# Minibinder variants against a DUF2188 domain-containing protein

The target was a DUF2188 domain-containing protein from Burkholderiales.

Target sequence: MATTLRHRSTDIVTLEEGERIADKCVPGDIALVQEDGGWWTHFIGDDGSVESYDEAYPTYNQALWAAKAAAEYTSSTED

Starting binder: SPEELENEKMEAMLPVAVEYGRMVAEKKMSEGEAQKVIEKLEEEARNMGVQEEPVEGLVKILHEIVHKALRKMQ

In silico complex, binder last:
Amino acid sequence: MATTLRHRSTDIVTLEEGERIADKCVPGDIALVQEDGGWWTHFIGDDGSVESYDEAYPTYNQALWAAKAAAEYTSSTED
Amino acid sequence: SPEELENEKMEAMLPVAVEYGRMVAEKKMSEGEAQKVIEKLEEEARNMGVQEEPVEGLVKILHEIVHKALRKMQ
Repeated sequence: MATTLRHRSTDIVTLEEGERIADKCVPGDIALVQEDGGWWTHFIGDDGSVESYDEAYPTYNQALWAAKAAAEYTSSTED
Repeated sequence: SPEELENEKMEAMLPVAVEYGRMVAEKKMSEGEAQKVIEKLEEEARNMGVQEEPVEGLVKILHEIVHKALRKMQ
């Protein structure tokens, strides 16, 4: 079902079809969701809000490494 | 294992990609300047022997970081 990969201090959660971010993720997580043949990244904020990038990635591997880079970038700008 | 070694190389590339993303976003680089930064990232990945497919994920996230940063400055 949903799988979690911890990168640094961020959990990157890969959701299966039908699974919801609210059920599988917590604030601070990055969710990877496959939709319409592409992979989307979702960022769960401290207040529970969900933000997404504008474009999907064509493969899971690209989305995963992008999520890892985003986790590092967020950590470096968080202060 | 070969997969573990590949992952270690990609892990080493992550801080580099993040630093480049910050440079591009903070300095308001032109598209041409940003393209050169991305080409340098791709060259460093090749020198380390990392596969091109995961590097494209890093390239794409760099473009997204720049785009999102410009939106926040509005």

All structures and binding effects described here came from computation, not from experiment.

## Along binder helices 1 and 3

When E56->L was introduced into the starting binder, predicted binding weakened. E56, in helix 3, had only grazed target Q62, and the variant could not be placed reliably on the target. So light a contact did not explain the loss.

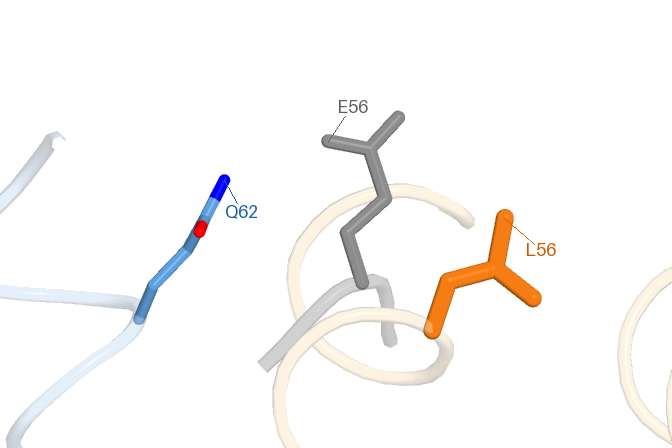
E56->L near target Q62, with the variant laid onto the earlier pose, the old side chain in gray, the new one in orange and target residues in blue. Dashes in these pictures mark polar contacts in a single prediction; the text goes by what most predictions agree on, which may be fewer bonds.

E53->H in the binder was expected to lower affinity. E53, also in helix 3, had hydrogen-bonded to target T59 and N61. The variant's pose was uncertain, but a rigid, mostly neutral histidine ring may have been unable to replace the carboxylate in those bonds.

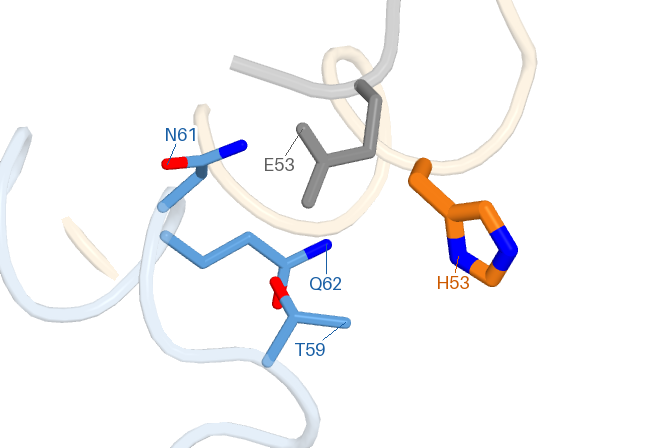
E53->H with target T59, N61 and Q62.

With M10->Y and E64->F together, modelled affinity decreased. M10 in helix 1 had rested on target W65, while E64 in helix 3 lay against target Y53, near the like charge of D54. No dependable pose emerged, and either new ring could have crowded the interface.

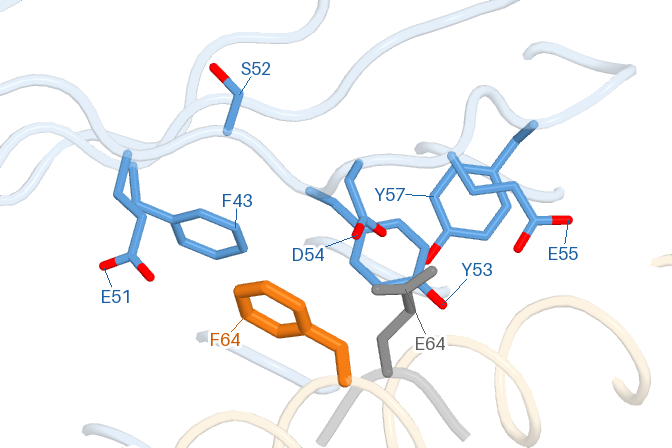
E64->F with target F43, Y53, D54 and Y57.

V18->W was a predicted loss for binding. This helix 1 valine had fitted against target E72 and Y73. Tryptophan was perhaps too large for that space, although its position could not be established.

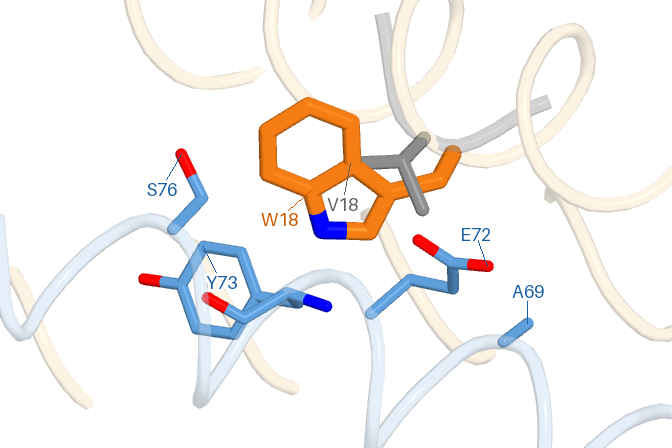
V18->W with target A69, E72, Y73 and S76.

## Around target Y53 and W65

K68->W in binder helix 3 was expected to improve binding. The lysine had formed a salt bridge with target E51, whereas tryptophan lay across F43, E51, S52 and Y53. Binder E64 also gained a hydrogen bond to target T41 and contact with Y57, and binder I65 reached target A69. Covering aromatic surface probably outweighed the lost ion pair, and this variant became the working design.

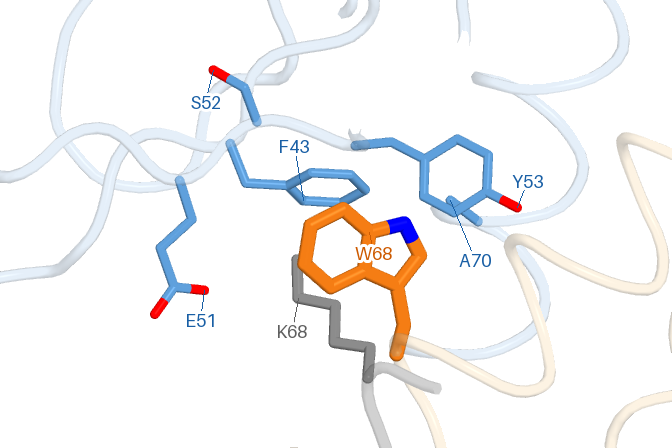
K68->W with target F43, E51, S52 and Y53, the old binder laid onto the new pose.

Compared with the working design, E11->R plus R22->Y was predicted to bind far worse. In helix 1, E11 had touched target W65 and R22 had touched target Y73, but the variant had no trustworthy pose. Target K68, the salt-bridge partner of E11 in the starting design, might have repelled the new arginine, though neither substitution was tested alone.

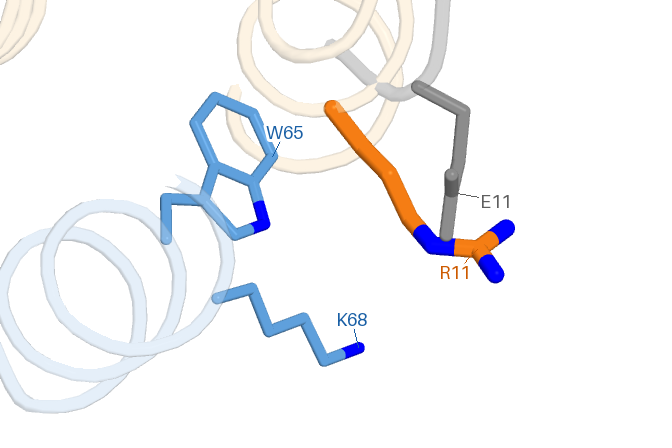
E11->R with target W65 and K68.

When E44->T and E64->L were introduced together, computed binding weakened. Position 44, in helix 2, made no consistent target contact before or after. E64 had lain against target Y53 and Y57 and hydrogen-bonded to them and to T41. Leucine instead met target F43, Y53 and A66, while binder W68 lost contact with target S52 and Y53. This suggested position 64 as the cause without isolating it.

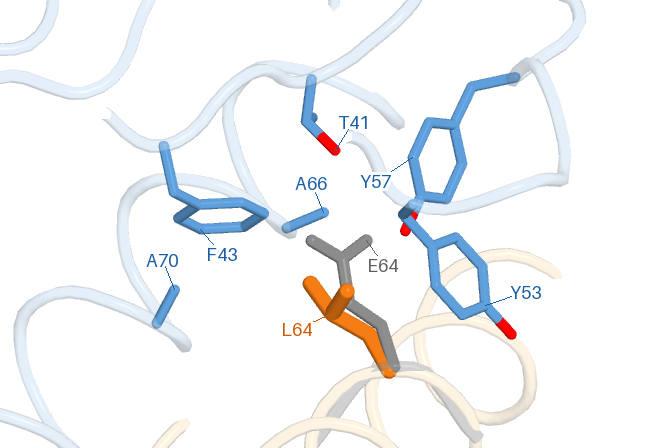
E64->L with target T41, F43, Y53, Y57 and A66.

N7->R with E11->P was expected to lower affinity sharply. Both original binder residues had leaned on target W65, and the variant found no reliable placement. Proline lacks the backbone NH that helical hydrogen bonding needs and may have distorted helix 1, but the arginine could also have contributed.

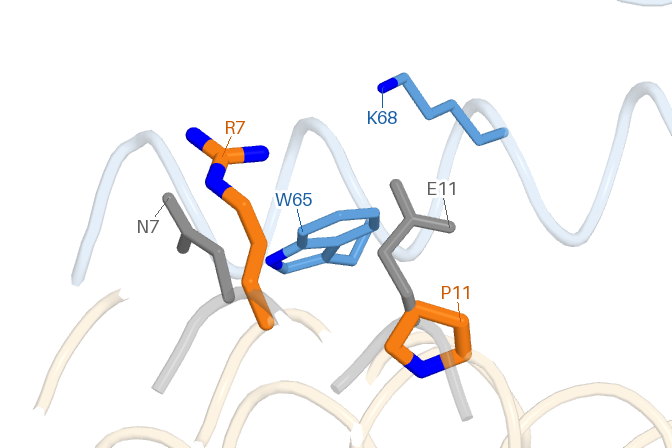
N7->R and E11->P with target W65 and K68, the variant laid onto the earlier pose.

## The ends of helix 3 and the target loop at Y57

The K72->R variant's predicted affinity increased, and the substitution was carried forward. K72, near the binder's C terminus, had hydrogen-bonded to target T77, whereas arginine only brushed target F43 and Y73. These contacts did not account for the gain.

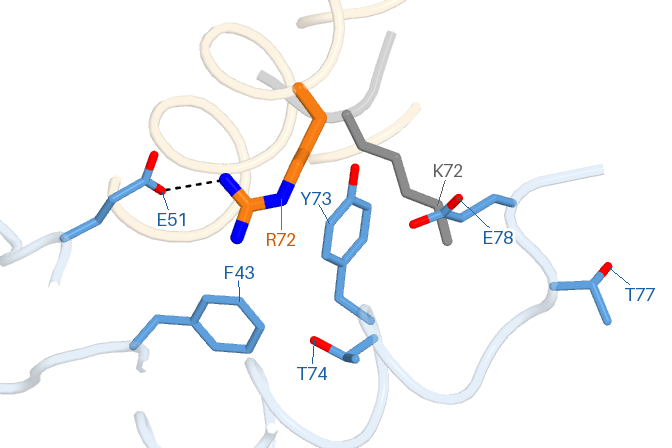
K72->R with target F43, Y73 and T77.

K60->Y was a large loss for modelled binding. K60, in helix 3, had lain along target Y57, and the variant's binding mode was unresolved. A stiff, bulky ring may have fitted this loop less well than a flexible chain.

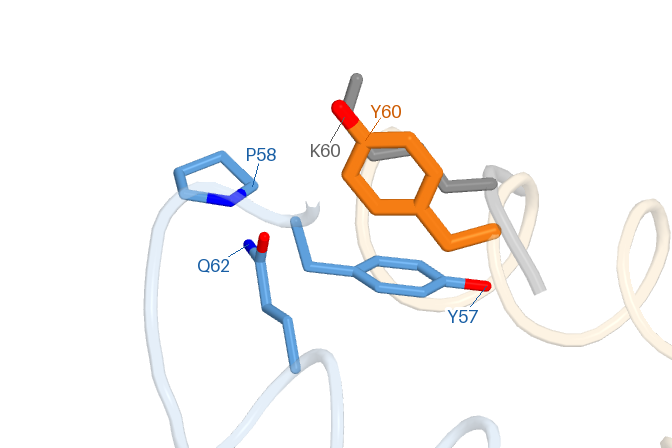
K60->Y with target Y57, P58 and Q62.

P54->N was expected to improve binding and joined the working design. The proline, early in helix 3, had made no lasting target contact, while asparagine settled against target W65. Hydrogen bonds also appeared from binder N7 to target W65, binder R22 to target S76, and binder K60 to the backbone of target A56. Such scattered gains suggested that the whole binder had seated differently.

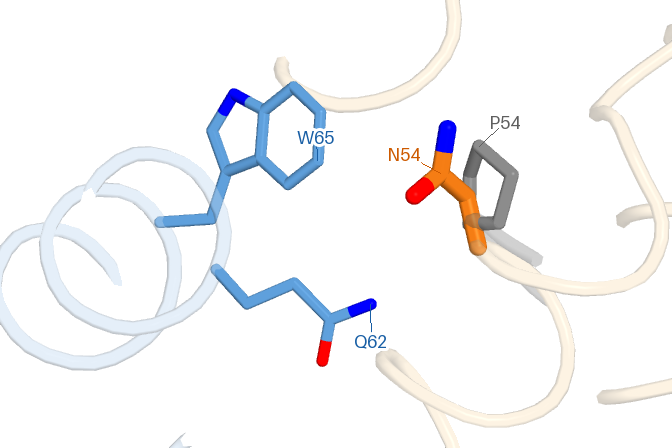
P54->N with target Q62 and W65.

Against the working design, K60->M with R71->K was predicted to bind better, and both were kept. K60 had by then formed a salt bridge with target E55, besides its contacts with A56 and Y57; methionine gave up the polar bonds and lay against target Y57 and P58. Further along helix 3, the salt bridge from R71 to target E51 dwindled to a light touch from lysine, and binder E64 stopped packing against target Y57. Nonpolar contact with the loop may have offset these losses, but neither substitution could be credited alone.

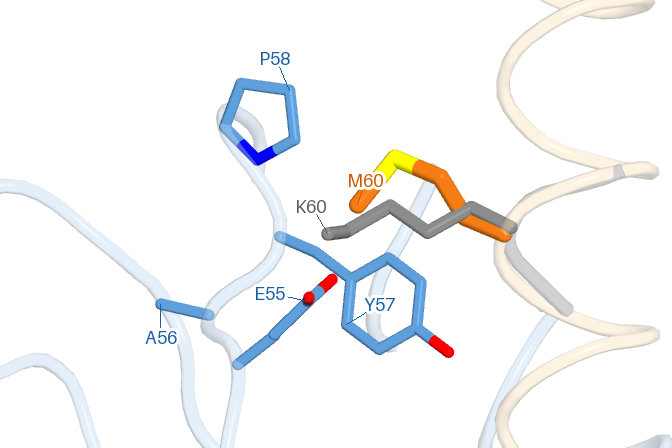
K60->M with target E55, A56, Y57 and P58.

## The surface between target F43, Y53 and Y73

When E64->L alone was introduced, predicted binding weakened greatly. Leucine again reached target F43, Y53 and A66 at the cost of the glutamate's hydrogen bonds. Binder W68 again lost target S52 and Y53, and binder M60 lost target P58. Sitting one helical turn apart, L64 and W68 may have competed for the same surface.

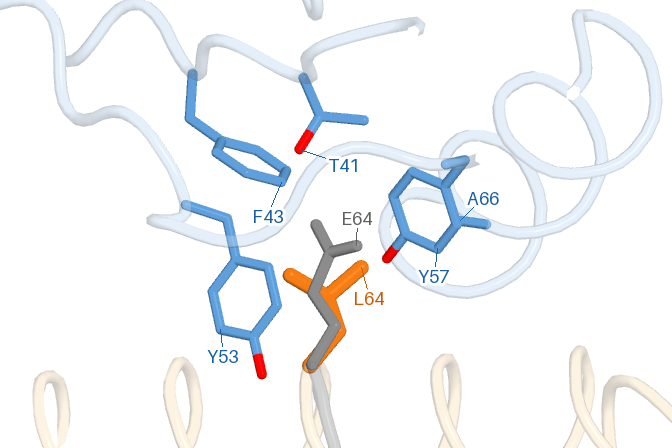
E64->L with target T41, F43, Y53, Y57 and A66.

I65->P was expected to lower affinity severely. Isoleucine had nestled against target A69 and Y73, and the variant yielded no credible complex. A proline in the middle of helix 3 probably both removed that packing and bent the helix.

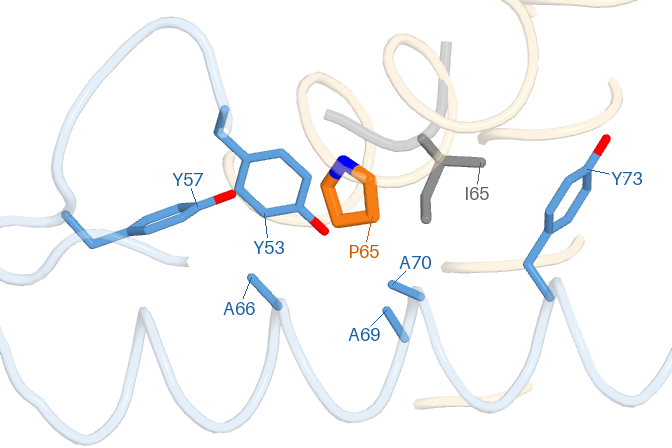
I65->P with target A66, A69, A70 and Y73.

With E64->L and W68->L together, computed affinity increased, and both entered the working design. L64 traded the glutamate's hydrogen bonds for target F43, Y53 and A66, as before. L68 kept the tryptophan's contacts with target F43 and Y73, left E51, S52 and Y53, and added A70, while binder H67 gained a hydrogen bond to target E51. Because E64->L alone had done so poorly in the same background, its effect depended on position 68, where the smaller residue plausibly left room for both leucines. W68->L was not tried alone.

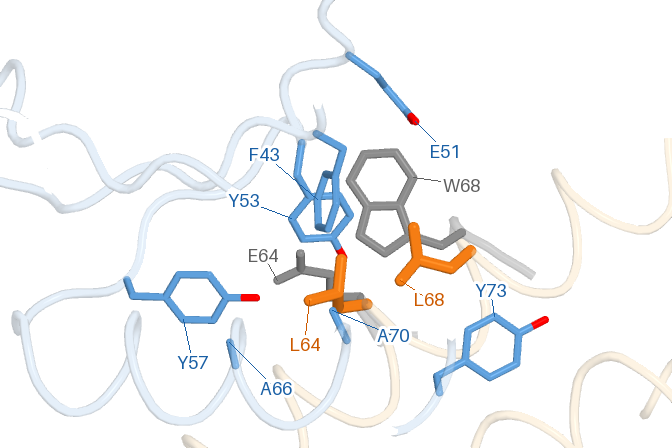
E64->L and W68->L with target F43, E51, Y53, A66, A70 and Y73.

L64->K was expected to weaken binding greatly and was not kept. Lysine left the leucine's site on target F43, Y53 and A66 to hydrogen-bond with T41 and lie against Y57. Binder V18 gained contact with target E72, but binder R22 lost its bond to target S76 and binder M60 lost target E55. A charged chain seemed a poor replacement on this largely nonpolar surface.

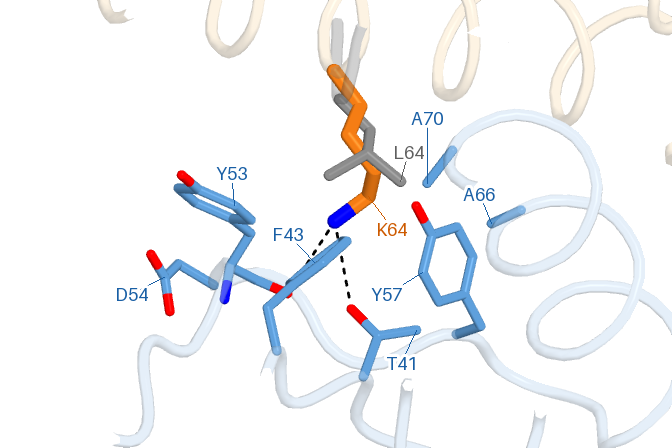
L64->K with target T41, F43, Y53, Y57 and A66.

## The whole interface

The best design carried P54->N, K60->M, E64->L, K68->L, R71->K and K72->R. It was predicted to bind far better than the starting binder, with a confidently modelled interface.

Final binder: SPEELENEKMEAMLPVAVEYGRMVAEKKMSEGEAQKVIEKLEEEARNMGVQEENVEGLVMILHLIVHLALKRMQ

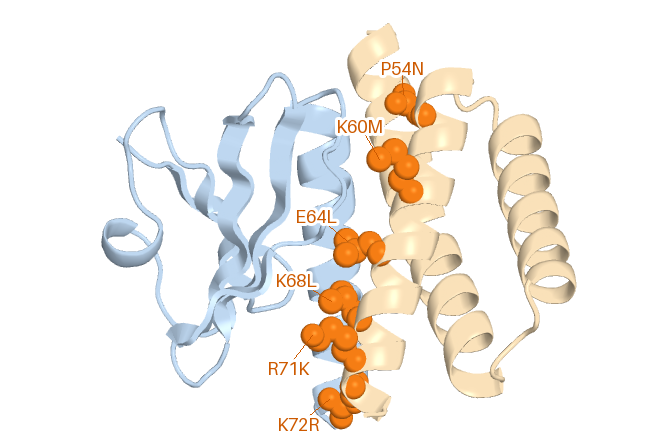
The final complex, with the target in pale blue, the binder in pale orange and the side chains that differ from the start as orange spheres.

The predictions favored a nonpolar face on binder helix 3, with I61, L64, I65 and L68 covering target F43, Y53, W65, A66, A69, A70 and Y73. Positions 64 and 68 were best chosen together: glutamate outperformed leucine beside W68, but two leucines did better still. On helix 1, the preferred design kept N7, M10 and L14 around target W65 and a small V18 against target A69 and Y73.

Around that core, the models favored binder N54 beside target Q62 and W65, and a flexible chain such as methionine at position 60. They retained glutamates at binder positions 53 and 56, and paired binder E11 with target K68, binder R22 with target S76, binder H67 and K71 with target E51, and binder R72 with target T77.

The predictions argued against proline within the contacting helices, large rings at binder positions 18 and 60, and lysine at 64. Aromatics at 10, 22 and 64 and arginine at 7 and 11 were less certain liabilities, as each appeared only alongside another substitution.